Mutational analysis of a nanobody designed against a bacterial nucleotidyltransferase

The target is a bacterial nucleotidyltransferase with the sequence: MSNDIRWQQRFFNYQKALKQLKAGVDLSAQRELSLLEKQGIIQAFEYTHELAWKTMKDFLDYKGSTEQIYGSKDATRQAFLMGLIAHGEDWMRMILSRNLTSHTYDEKTVEEIVNEVLGNYSFRFEELEQKLSTLLKEESL

The starting nanobody (VHH), numbered sequentially rather than by an antibody scheme, is: EVQLVESGGGVVQPGGSLRLSCVASRINYRLKMIAWYRQTPGNQRDWLATIERNDRALYADSVKGRFTVSRDNAKNTVYLQMNSLRPEDTALYYCRDQLNGYWGQGTLVTVSS

Here is the predicted structure of the unmutated complex.
Amino acid sequence: MSNDIRWQQRFFNYQKALKQLKAGVDLSAQRELSLLEKQGIIQAFEYTHELAWKTMKDFLDYKGSTEQIYGSKDATRQAFLMGLIAHGEDWMRMILSRNLTSHTYDEKTVEEIVNEVLGNYSFRFEELEQKLSTLLKEESL
Amino acid sequence: EVQLVESGGGVVQPGGSLRLSCVASRINYRLKMIAWYRQTPGNQRDWLATIERNDRALYADSVKGRFTVSRDNAKNTVYLQMNSLRPEDTALYYCRDQLNGYWGQGTLVTVSS
């Protein structure tokens, strides 16, 4: 049965995307990644981040936020102010990293972004997933 | 350039224990995802265990239950606790930064009666 609440439908897709990203993190914990695998990490990061900020937007809309959210930066700022996420500076850095993946084929920059995804951003996504899972269970009561 | 430095190797009897330490050569270099490997003569380095930034740990089947990887953030140090050591654990042990690819020079562990 499909979920009629928009943020919850998107959250399900977010969980699936995060699972794929975490599989890449687990692989990197055991060995050096190939260039192809690093490109896959970039794509997984892009998709997971898109779902993250859109889920945050949908959740804030559902909770009656009056702030207009025009993109990932707005969604991130409002989510931080509402306590949905912590470490706002890391989340803002994700936005910069996401923009760089769209504009560069520089191998050094790709490597730096991959290292930030594997060593930092993936844990921020896990924190959001845990927070939204808790809120989902509260809504089911 | 960053180098990792292992310590704590030595000679121990079968069934004994050792704790290895891994630190960075630069004081401001934070250890995030650190793995332990070992190498015997003529063989490739075998992955043993990894500790992630969030302190989640992964282990190779060959050492699960006997080895524990841990971190002390205040000392910026990663440890490998090795218990119930066997002669086949005799090897040169390395730590590696899994994100940036830096290796240590290794510390020798000898398990003999």

All structures and binding outcomes described here are computed predictions, and none has been measured.

Our model estimates that L58N, in CDR2, greatly diminishes binding relative to the starting design, the initial baseline. Binder L58 rests against target A29, whereas the variant cannot be placed reliably on the target. A polar amide is probably a poor substitute for leucine beside the alanine methyl group.

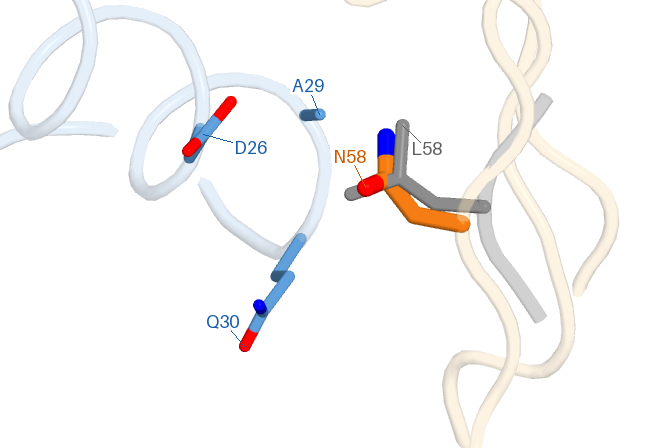
L58N near target D26, A29 and Q30, with the old side chain in gray, the new one in orange and target residues in blue. Only one of the repeated predictions is pictured each time, with dashes for its possible hydrogen bonds; a bond that most other predictions lack is treated as absent in the text.

The predicted outcome of L99N, in CDR3, is a large loss of target engagement. Binder L99 lies against target L118 and G119 and hydrogen bonds through its backbone to target N115. With asparagine, no convincing complex emerges. Since asparagine could make the same backbone bond, lost hydrophobic packing is the likelier cause.

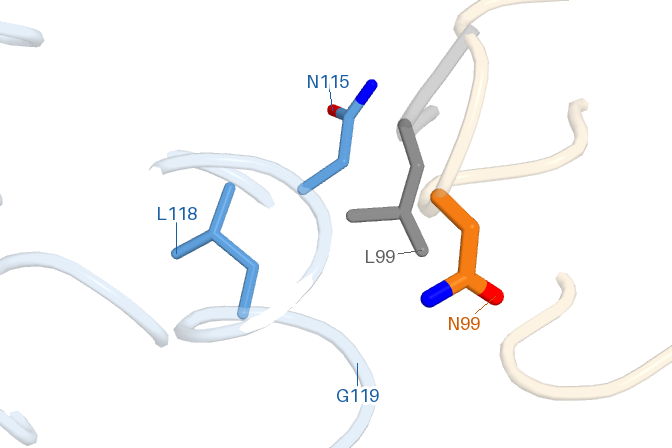
L99N beside target N115, L118 and G119.

With Q98D and N100L together in CDR3, interaction with the target is expected to be strongly disfavoured. In the baseline, binder Q98 hydrogen bonds to the backbone of target A29, and binder N100 to target N115. The variant lacks both amides and has no well-defined binding mode, and either mutation could be responsible.

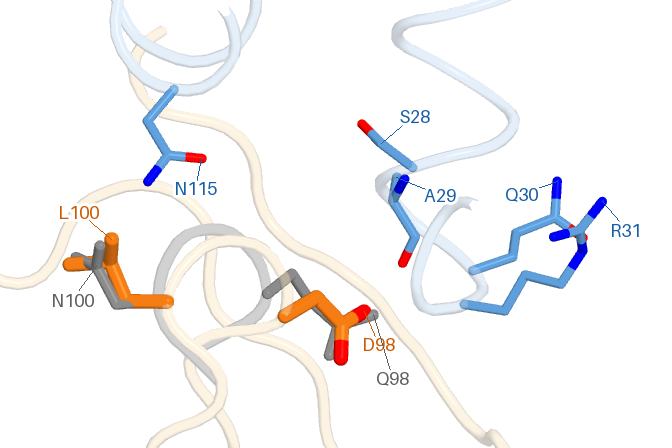
Q98D and N100L superimposed on the baseline pose, with target S28, A29, Q30, R31 and N115.

The binder is altered by L31R in CDR1 and E52H in CDR2, and its modelled grip tightens. Binder E52 places a negative charge near target D26, whereas H52 hydrogen bonds to that aspartate and contacts target V25 and F123. Binder L31 has no consistent partner, and its arginine replacement only grazes target G119. Elsewhere, binder Q98 gains a hydrogen bond to the target S28 backbone and packing against A29, while binder R56 no longer sits near the like charge of target K22. Relieved repulsion and added packing plausibly help, although neither mutation is tested alone. Both enter the baseline.

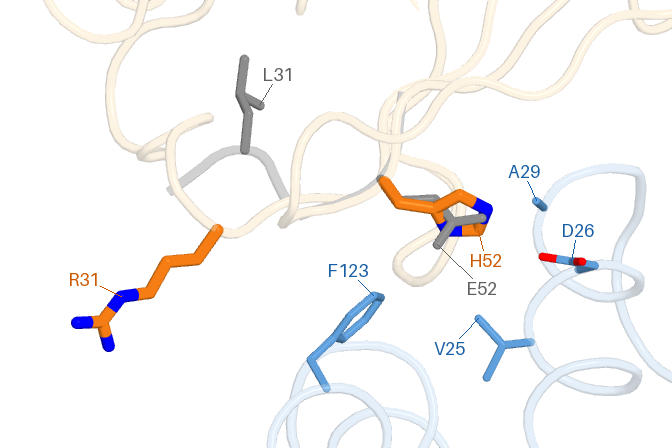
E52H and L31R, with target V25, D26, A29 and F123.

Our model estimates that R53P, in CDR2, boosts binding. Binder R53 hydrogen bonds to target N120 and the G119 backbone and contacts N120 and F123, but it also approaches the positively charged target R124. Proline keeps only the F123 contact, while binder R30 now settles against target N120. A stiffer loop and the removal of repulsion may outweigh the lost hydrogen bonds. R53P is carried forward.

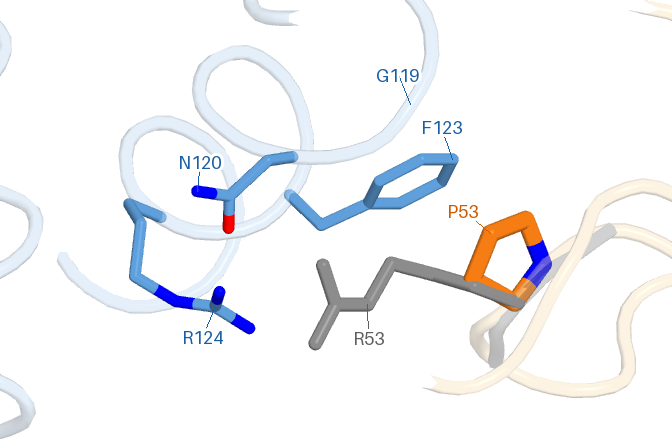
R53P alongside target G119, N120, F123 and R124.

For L99I, the computed outcome is a loss of engagement. Binder L99 contacts target L118 and makes its backbone hydrogen bond to target N115. Isoleucine touches N115, L118 and G119 but lacks that bond. Branching next to the main chain may shift the backbone, suggesting that shape matters here as well as hydrophobicity.

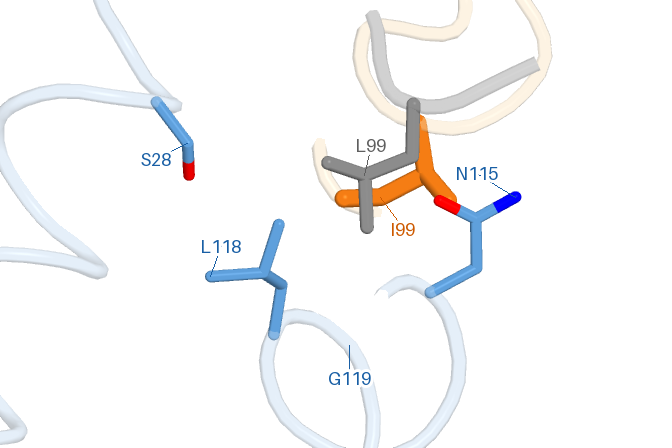
L99I with target S28, N115, L118 and G119.

Under H52R, interaction is predicted to be strongly disfavoured. Histidine's contacts with target V25, F123 and D26 give way to a salt bridge with target E126. Binder R56 also loses its salt bridge to target D26, and binder R30 loses both a salt bridge to target E116 and its packing against N120. The long, charged arginine appears to abandon a hydrophobic patch and unsettle the wider interface.

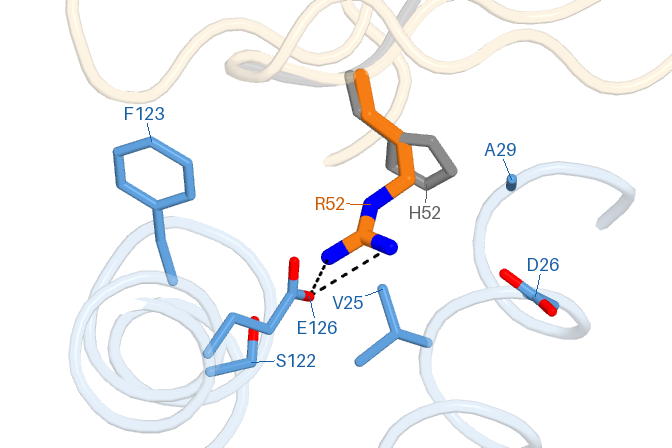
H52R among target V25, D26, A29, S122, F123 and E126.

When the binder is altered by P53L and N100L, its predicted hold loosens greatly. Binder residue 53 still meets target F123, and residue 100 only brushes target N115 before and after. Binder R56 gains a salt bridge to target E126, but binder R30 releases target E116 and N120, and binder H52 loses its hydrogen bond to target D26. The damage thus seems indirect, and this variant alone cannot assign it to either mutation.

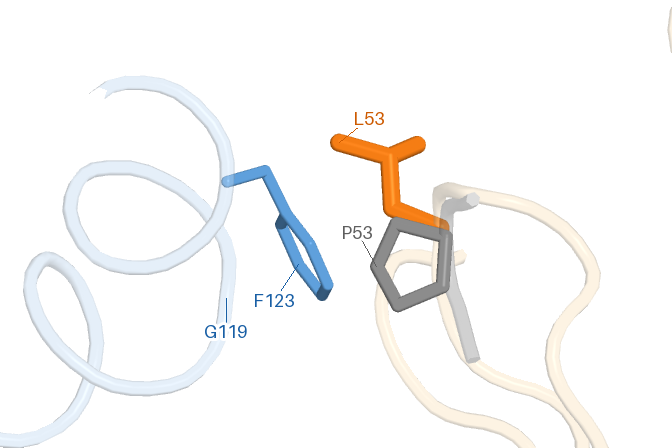
P53L in the double variant, with target G119 and F123.

Our model estimates that Q98L sharply diminishes binding. Binder Q98 hydrogen bonds to the backbone of target S28 and A29 while resting against A29, and the leucine variant yields no dependable complex. Leucine has comparable bulk but no polar side-chain atoms, which points to the glutamine amide as an anchor.

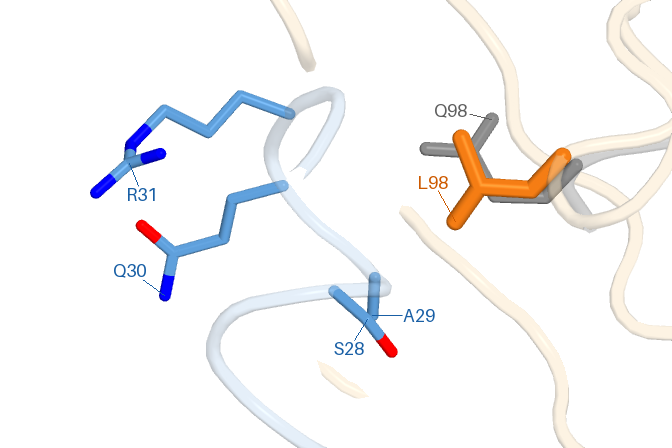
Q98L next to target S28, A29, Q30 and R31.

The expected outcome of combining L58F with R96V is a large loss of engagement. In the current baseline, binder L58 lies against target D26, and binder R96, in CDR3, forms a salt bridge with target E32. The variant's position on the target is uncertain. Phenylalanine may crowd the target helix, and valine cannot pair with glutamate, but these effects are not separated.

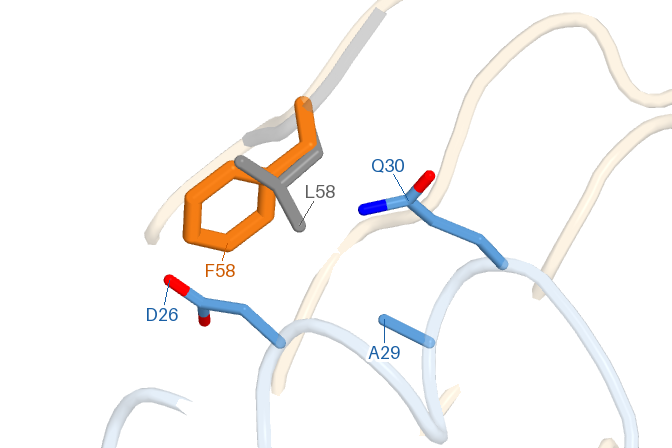
L58F superimposed on the baseline pose, with target D26, A29 and Q30.

With Q98Y, the modelled interaction is heavily disfavoured. No reliable complex is obtained once the glutamine that bonds to target S28 and A29 is replaced. Tyrosine can form hydrogen bonds, but its hydroxyl sits at the end of a rigid ring and presumably cannot reproduce the amide's geometry.

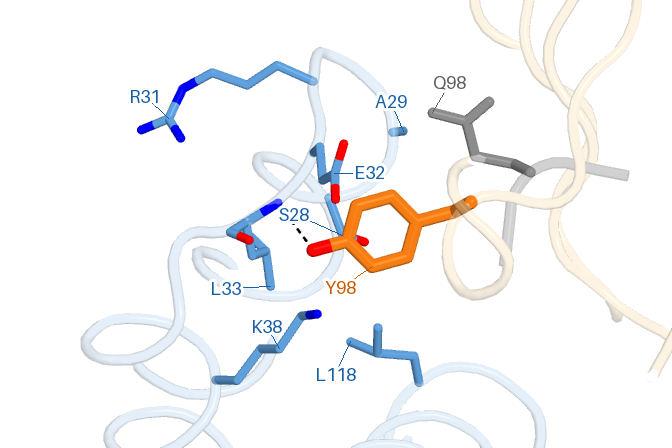
Q98Y with target S28, A29, R31, E32, L33, K38 and L118.

The binder is altered by P53L alone, and its computed grip loosens greatly. Whereas proline sits against target F123, leucine only skims F123 and G119. Binder R30 again loses target E116 and N120, and binder H52 its bond to target D26. P53L therefore suffices for a large loss without N100L, perhaps because proline holds CDR2 in a shape that supports surrounding contacts.

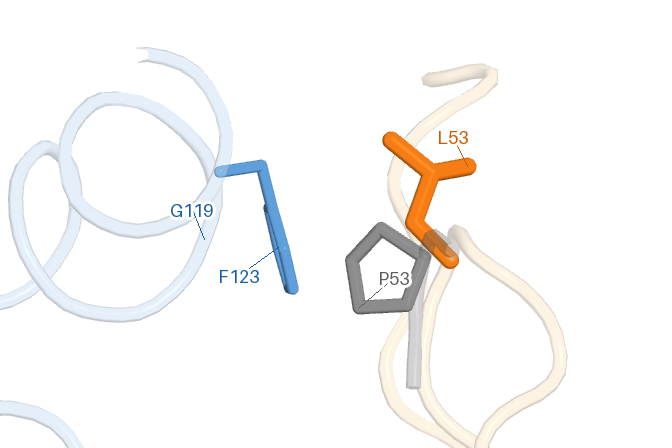
P53L as a single mutation, with target G119 and F123.

Our model estimates that H52L strengthens binding. Leucine preserves the packing against target V25 and F123 and gives up histidine's hydrogen bond to target D26. That bond appears dispensable, and a fully nonpolar side chain probably suits the valine and phenylalanine better. H52L joins the baseline.

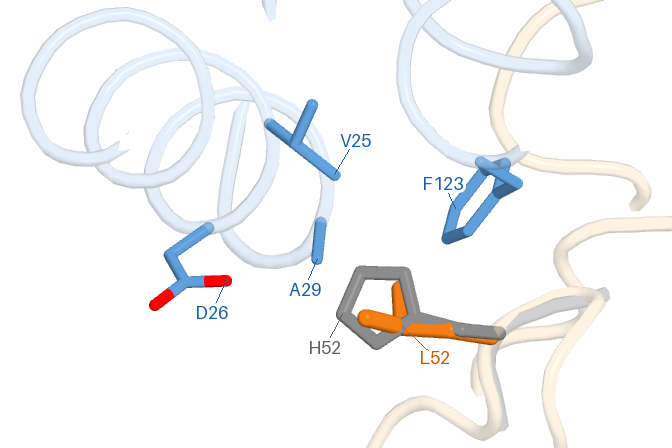
H52L beside target V25, D26, A29 and F123.

The predicted outcome of D55G, in CDR2, is essentially no change in engagement. Neither aspartate nor glycine contacts the target consistently. Binder R30 loses its salt bridge to target E116 without evident cost, so the loss of this bridge alone is unlikely to explain the earlier large declines. The baseline keeps D55.

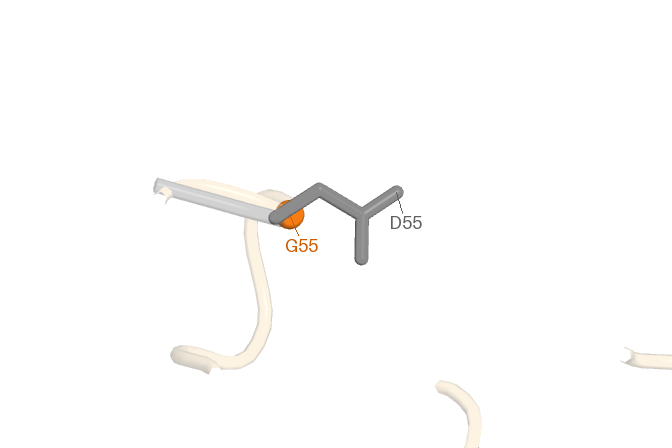
D55G, with no target residue near enough to be drawn.

Under P53N, interaction is expected to be disfavoured. Asparagine retains the contact with target F123 and adds a hydrogen bond to the target G119 backbone, so the contacts do not explain the decline. Proline's advantage over arginine, leucine and asparagine is consistent with a role in constraining the loop.

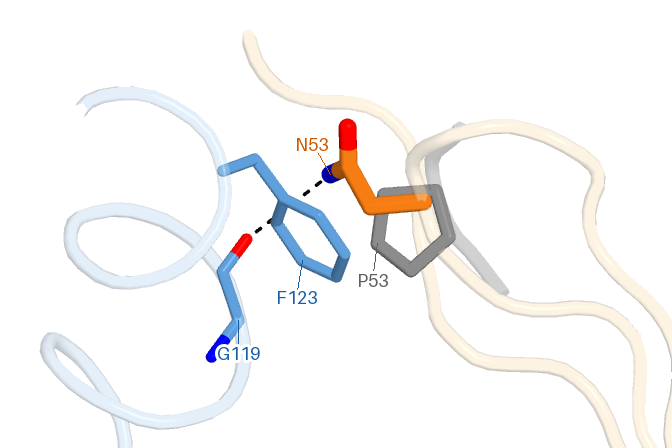
P53N near target G119 and F123.

The best design carries L31R, E52L (by way of histidine) and R53P. Its interface is modelled with confidence, and it is predicted to bind far better than the starting nanobody.

Its sequence is: EVQLVESGGGVVQPGGSLRLSCVASRINYRRKMIAWYRQTPGNQRDWLATILPNDRALYADSVKGRFTVSRDNAKNTVYLQMNSLRPEDTALYYCRDQLNGYWGQGTLVTVSS

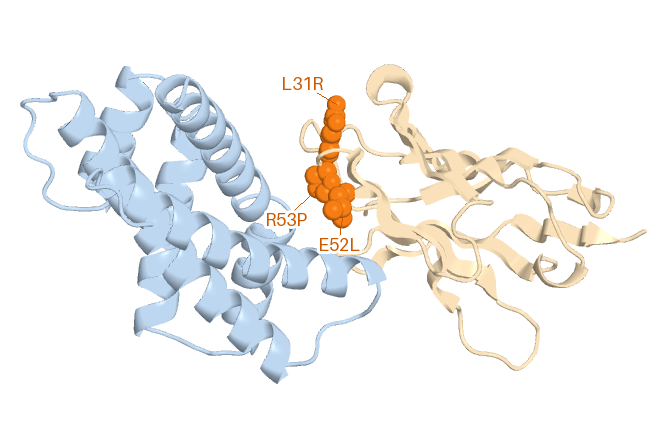
The final complex, with the target in pale blue, the binder in pale orange and side chains that differ from the start as orange spheres.

Against this target, the predictions favour a CDR2 that meets the hydrophobic patch at target V25 and F123 with leucine at binder position 52 and proline at 53. In CDR3, they favour glutamine at 98, bonding to the backbone of target S28 and A29, and leucine at 99, contacting target L118 while its backbone bonds to N115. Binder L58 is also best retained.

Around these positions, the modelled interface pairs binder R56, R96 and R30 with the acidic target residues D26, E32 and E116, respectively, although the last bridge seems expendable. Binder N54 contacts target F123 and E126, and binder M33, W47 and T50 gather around target A29 and Q30. None of these supporting residues is mutated on its own.

The predictions argue against charged residues at binder position 52, replacing P53 or Q98, asparagine at 58 or 99, and isoleucine at 99. Near target F123, nonpolar fit and loop shape appear to count for more than an added hydrogen bond or salt bridge.